A valine near the end of a helix marks this site on a DUF460 domain-containing protein from a Micrarchaeota archaeon. Other greasy side chains surround it, with an arginine and a lysine farther back along the helix.

Target: MIVGVDGGTWRAFAVLDFDGKLVALKSRKNWLPGEFLAEVSDYLPTIIACDKNPAPRKVLVLKSVFGARLFKPSKNLSQLQKHSLTRDFKVRNSHERDALASAIKAYNSVAAKISAVEKKSREAGVPAEQRLSVKRMVLKGETVANAIKSLG

Starting minibinder, 82 residues: NYEKREKALIKFRAAIDDPKVSVKELVKTLKELFKEIMELKKKAKTKEERDEVEYLLAMLKFLKKLLVQRIESEEEKKKKNQ

The predicted pose of the binder on its target:
Amino acid sequence: MIVGVDGGTWRAFAVLDFDGKLVALKSRKNWLPGEFLAEVSDYLPTIIACDKNPAPRKVLVLKSVFGARLFKPSKNLSQLQKHSLTRDFKVRNSHERDALASAIKAYNSVAAKISAVEKKSREAGVPAEQRLSVKRMVLKGETVANAIKSLG
Amino acid sequence: NYEKREKALIKFRAAIDDPKVSVKELVKTLKELFKEIMELKKKAKTKEERDEVEYLLAMLKFLKKLLVQRIESEEEKKKKNQ
Repeated sequence: MIVGVDGGTWRAFAVLDFDGKLVALKSRKNWLPGEFLAEVSDYLPTIIACDKNPAPRKVLVLKSVFGARLFKPSKNLSQLQKHSLTRDFKVRNSHERDALASAIKAYNSVAAKISAVEKKSREAGVPAEQRLSVKRMVLKGETVANAIKSLG
Repeated sequence: NYEKREKALIKFRAAIDDPKVSVKELVKTLKELFKEIMELKKKAKTKEERDEVEYLLAMLKFLKKLLVQRIESEEEKKKKNQ
């Protein structure tokens, strides 16, 4: 999954699948950090995304603990960019918008690679149930060939 | 102190994925990290400090799940080789 995170007194996360579809969008004031981490962990993050450059230290720790790839924009996402990225989604507050914009920006940065991996996996005869694992490995830096070979 | 424990958790995450690191060593590291984080819990006085300790414990709980998965995977591999 591609997970955008926004921290502080209001914690928020947004989860997109590898087709860019919204799976979860949650926020909570004074969200207990253990509960937040546990909920995010259930989505098996492949990419942890933020809306800032440099990425906040807590985001770096989170991506490292999950063994995920970091996404950060080349510069902080503006309010205009965040509203444009999220315009077709129902968000409850600015923290959900920040998290969702991060996830969408991350998805947009890898969407072509995901499509190419899907095509190459099908051509190599990889069963549908294993193609997600190939995408995860490639997004984390494996070659398609090595990812398919590791399936056994 | 919290930052030092975060770095130790990141190292532990990498060690869980390293096949050269034994399960015995990983279990020892898990127990040491738990003990150290619980010492920080005893010292935590402010809400910010308590929140940091909770975050460290949640990270360790997730890493424990990964270690259990590795143990189960190694046990399944042994059964296939029999």

That valine is the target's V65. The binder's first helix supplies E3, E6, I10 and R13, which run from the target's R57 and K58 to V65. Its third helix lays Y55, A58, M59 and F62 across the target's L37, V61, V65 and F66. Every structure and outcome here comes from a prediction model, with nothing measured at the bench.

## Mutant 1

Swapping in E3R, R13G, K47R and A58D is predicted to weaken binding drastically. The model finds no reliable pose, so explanations rest on the old contacts. Binder E3 forms a salt bridge with target R57, which an arginine would repel. Glycine cannot replace R13's side-chain packing on target V65, and D58 brings charge toward target L37.

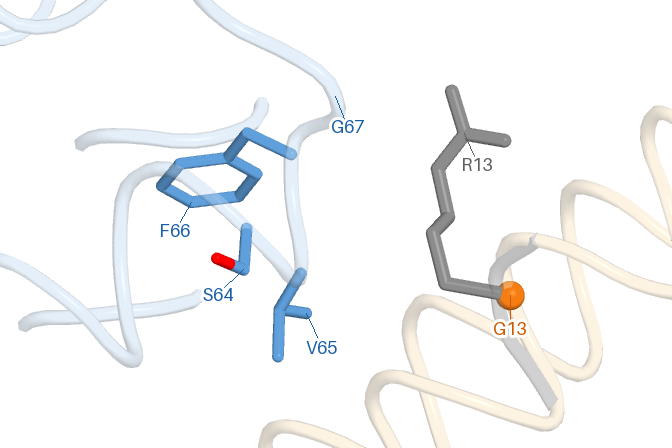
R13G overlaid on the earlier pose near target V65 and F66, with the old side chain gray, the new orange and target residues blue. Each close-up shows one of several predicted models, with close polar atoms joined by dashes; the text goes by what most predictions agree on, which may be fewer bonds.

## Mutant 2

With E6Y and L63F, the modelled interface deteriorates sharply. Tyrosine still touches target V61 but gives up E6's salt bridges to target R57 and K58, and binder E52 loses its bridge too. F63 settles against target V65 and other contacts appear, apparently too little to repay the lost charge pairs.

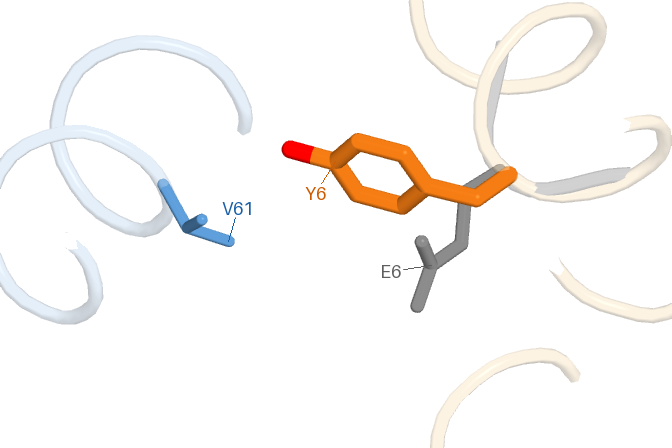
E6Y beside target V61, with the old binder overlaid on the new pose.

## Mutant 3

I10R plus R13L is far less likely to bind, by the model, which cannot place it with confidence. Binder I10 rests on target V61 and S64, an awkward spot for a positive charge. Leucine's side chain also cannot make R13's hydrogen bond to the target's V65 backbone.

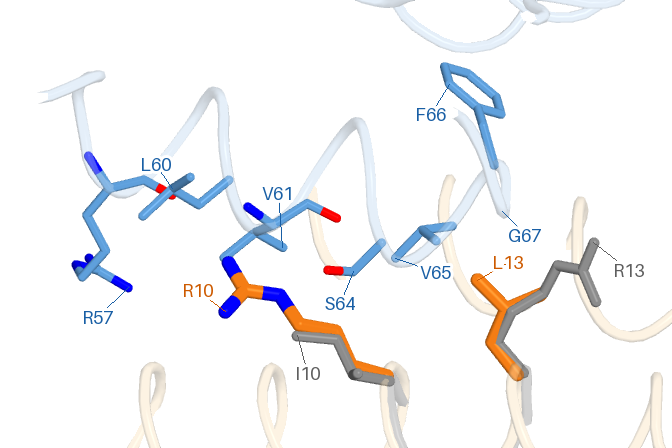
R13L and I10R overlaid on the earlier pose near target V61, S64 and V65.

## Mutant 4

R13V, K47S, E54Q and F62V are expected to reduce affinity greatly, and no convincing pose emerges. The ring of binder F62 spans target S41, V65 and F66, a reach valine probably cannot match. R13's hydrogen-bonding group goes at the same time, so the blame cannot be divided.

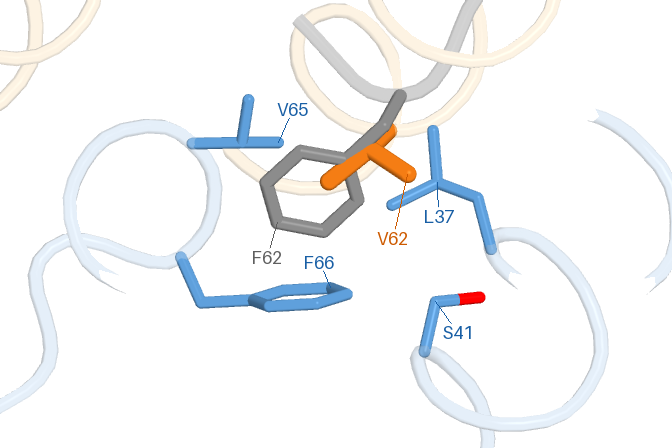
F62V with target L37, S41, V65 and F66.

## Mutant 5

Together, R13T, D51E, E52K and Y55H are predicted to impair binding severely. The pose becomes uncertain. Lysine at binder position 52 would repel its former partner, target K58, while histidine offers target P33 and L37 a smaller, more polar ring.

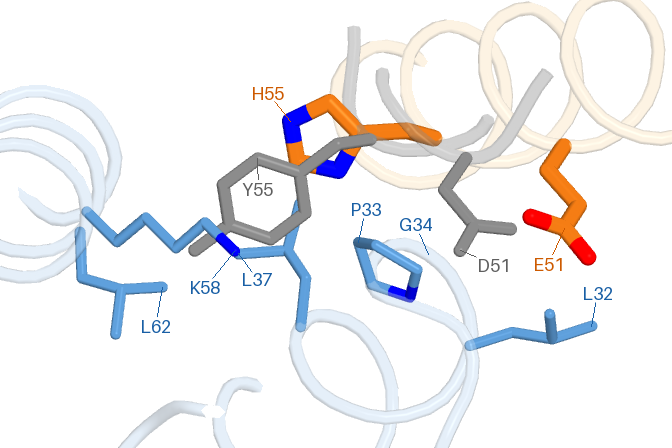
Y55H and D51E near target L32, P33 and L37.

## Mutant 6

The modelled interface deteriorates badly under E3H, E6Q, I10A and M59Y, with no dependable pose. Both acids facing target R57 are gone, and alanine shortens the binder's reach at position 10. A rigid tyrosine may also fit poorly where flexible M59 nestles among target L37, V61 and V65.

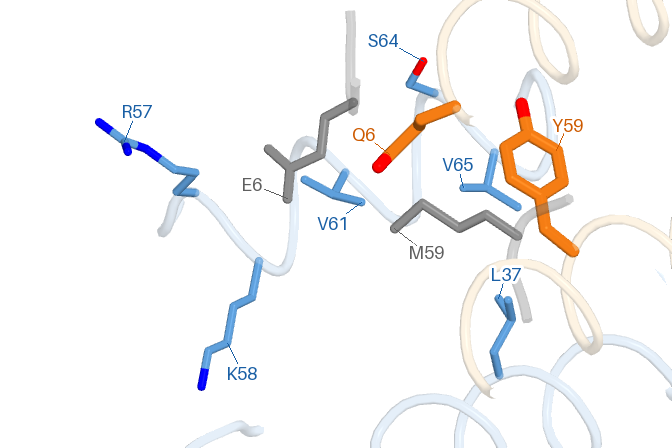
M59Y and E6Q near target L37, R57, K58 and V61.

## Mutant 7

E6D and I10N are predicted to weaken binding greatly, leaving the binder's placement unresolved. Aspartate keeps the charge but may be too short to bridge target R57 and K58. Asparagine puts a polar amide where isoleucine covers target V61.

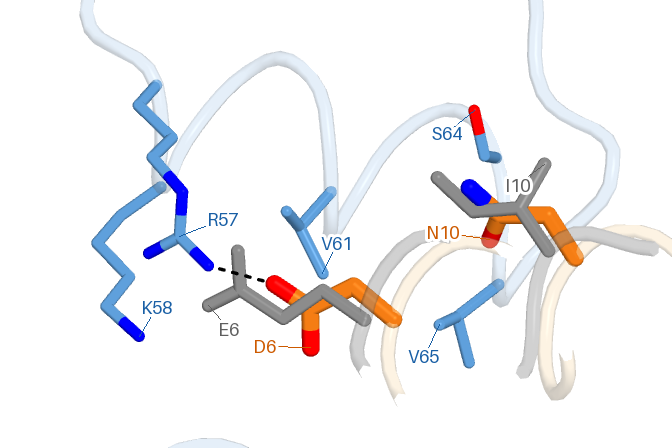
E6D and I10N with target R57, K58, V61 and S64.

## Mutant 8

K7E and Y55F are expected to enhance affinity, and this mutant becomes the current lead. Binder position 7 makes no consistent contact before or after. The ring at 55 keeps target P33 and L37 and adds W10 and V61, while binder L63 now leans on target V65. Shedding the hydroxyl plausibly suits this greasy pocket, though neither swap is tested alone.

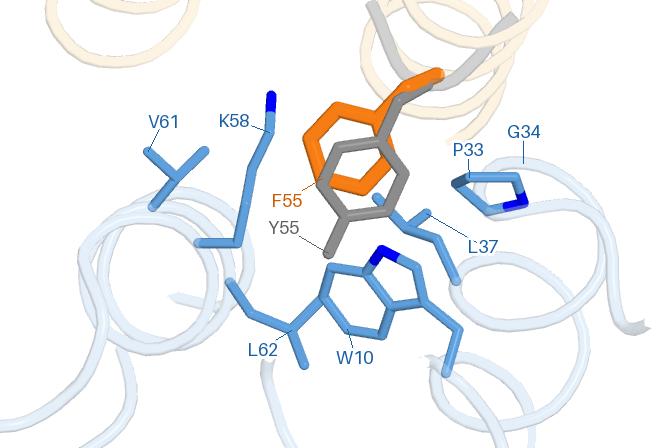
Y55F among target W10, P33, L37 and V61.

## Mutant 9

Adding E3I, E6R, F55I and F62L makes the binder much less likely to bind, by the model. No trustworthy pose remains. Two acids facing the target's basic patch give way to a hydrocarbon and a like charge, and two broad rings shrink to smaller side chains.

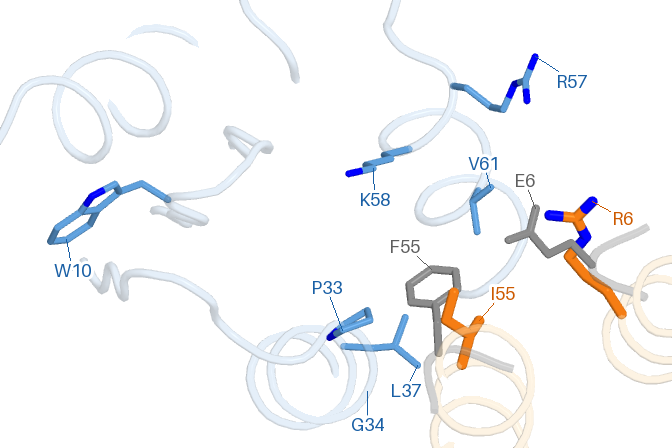
F55I and E6R near target P33, L37, R57 and K58.

## Mutant 10

With I10L, F12L, D51E and K61A, the modelled interface improves, so all four join K7E and Y55F in the current lead. L10 trades target V61 for V65 while keeping S64, and the longer E51 reaches target L32 as well as P33. Binder L63 loses V65, and positions 12 and 61 have no stable contacts. Better fit at 10 and 51 is a possible explanation.

In this lead, binder E54 also hydrogen-bonds to the backbone of target G34 and E35, and F55 touches target L62 in place of W10.

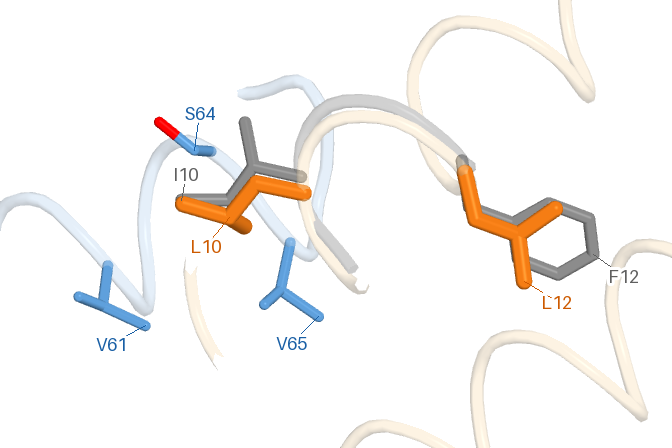
I10L and F12L, shown with target V61, S64 and V65.

## Mutant 11

L10H, E54K, F55W and F62Y are predicted to impair binding heavily. H10 lets go of target V65, and K54 forfeits the backbone hydrogen bonds. Y62 keeps its predecessor's partners, while W55 gains target R11, F36 and K58 but loses V61. Wider contact around the tryptophan evidently does not rescue the combination.

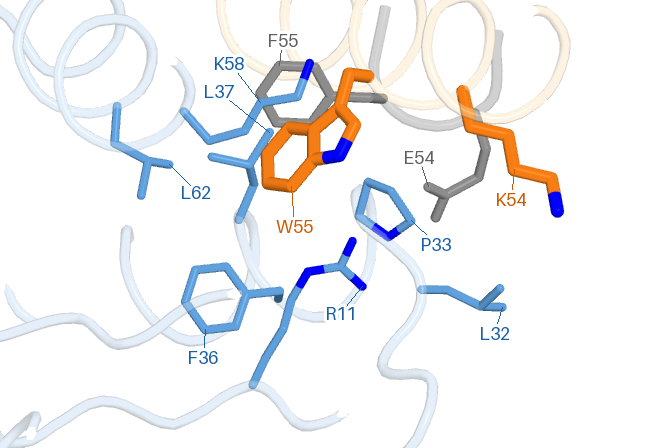
F55W and E54K near target R11, P33, F36 and L37.

## Mutant 12

K45R and E76A leave predicted binding essentially unchanged, and neither is kept. Position 45 lies in a binder loop and 76 in the third helix, and neither engages the target steadily before or after.

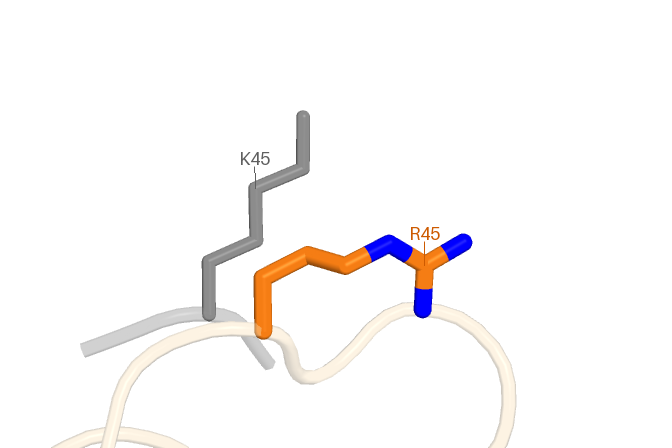
K45R, with no target residue near enough to draw.

## Mutant 13

E54Y with A58M is expected to reduce affinity. Tyrosine lies against target L32, G34 and E35 without E54's backbone hydrogen bonds, and methionine, like alanine, touches only G34. The binder's E52 salt bridge and some packing by E51 and F55 also go, suggesting that the added bulk displaces the helix.

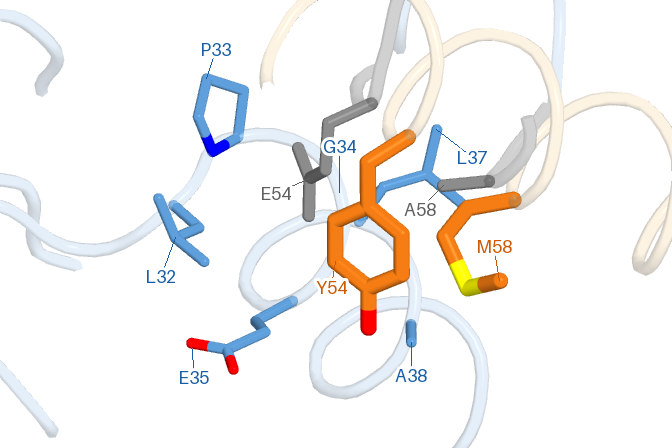
E54Y and A58M beside target L32, G34 and E35.

## Mutant 14

By the model, E6T plus E51W is less likely to bind. Threonine keeps target V61 but loses the bridges to R57 and K58, and binder E52's bridge goes too. W51 finds only the same target L32 and P33, although binder F55 regains target W10. Lost charge pairing is the likeliest cost.

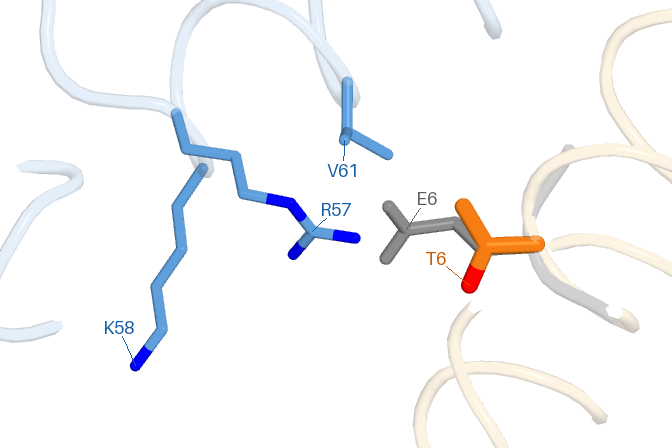
E6T with target R57, K58 and V61.

## Mutant 15

E3Y and R13M are predicted to weaken binding dramatically, and the model settles on no firm pose. Methionine might still cover target V65, but its side chain cannot donate a hydrogen bond to that backbone. Tyrosine lacks the charge that pairs binder E3 with target R57.

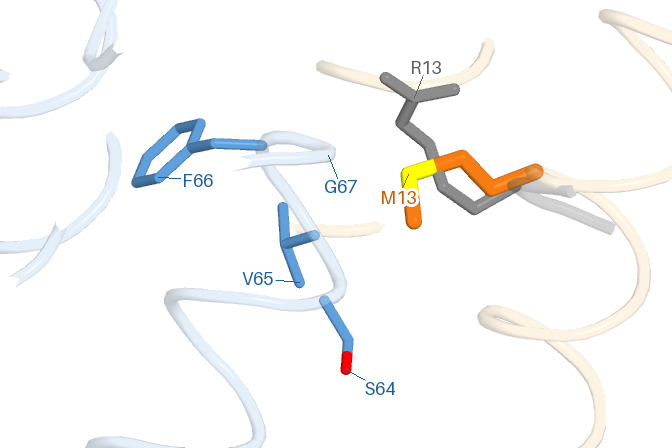
R13M near target S64, V65 and F66.

## Mutant 16

The modelled interface deteriorates with L10V and F62L. Both smaller side chains lose a partner: V10 no longer reaches target V65, and L62 misses target S41. Binder M59 picks up target L37 while E6 slips off V61. Staying hydrophobic seems insufficient without the reach.

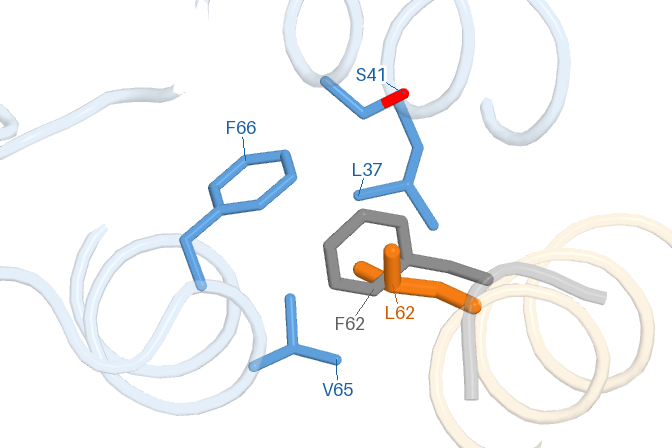
F62L with target S41, V65 and F66.

## Mutant 17

L10F and E54F are expected to reduce affinity steeply, with no credible pose. A ring at binder position 10 may crowd target S64 and V65, and phenylalanine at 54 has no polar group for the target's G34 and E35 backbone.

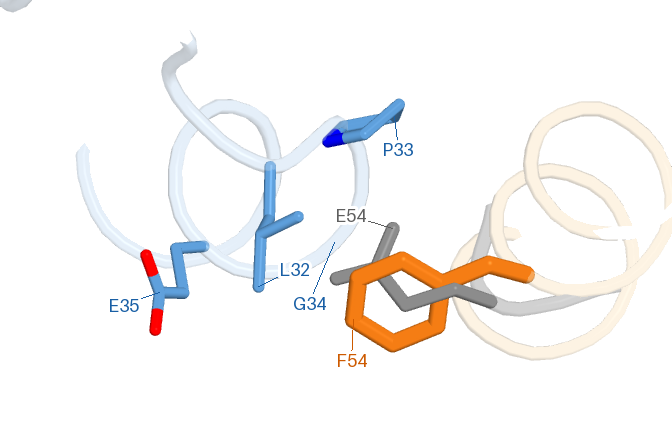
E54F near target P33, G34 and E35.

## What the target wants

Mutant 10 is the best design overall, carrying K7E, I10L, F12L, D51E, Y55F and K61A. Its interface is confidently modelled, and it is predicted to bind far better than the start.

Final sequence: NYEKREEALLKLRAAIDDPKVSVKELVKTLKELFKEIMELKKKAKTKEEREEVEFLLAMLAFLKKLLVQRIESEEEKKKKNQ

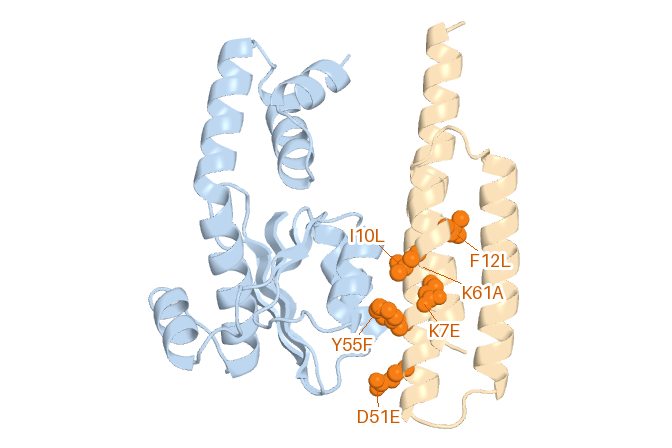
The whole final complex, target pale blue and binder pale orange, with side chains that differ from the start as orange spheres.

The predictions favor a hydrophobic center with polar anchors around it, though swaps always came in groups, so each preference is an inference. The center wants phenylalanine at binder position 55 against target P33, L37, V61 and L62, and at 62 against target S41, V65 and F66. Binder M59 fills in between, L10 covers target S64 and V65, and a small A58 sits over target G34.

Around the edge, the model favors glutamates at binder positions 3, 6 and 52 for target R57 and K58. Binder E54 and R13 supply hydrogen bonds to the target backbone, at G34 and E35 and at V65 respectively, while E51 rests on target L32 and P33.

The predictions argue against neutralizing or reversing the anchoring acids, replacing R13, shrinking the two rings, or putting polar, short or aromatic side chains at position 10. Extra bulk shows no predicted benefit when it comes with the loss of a salt bridge or backbone hydrogen bond.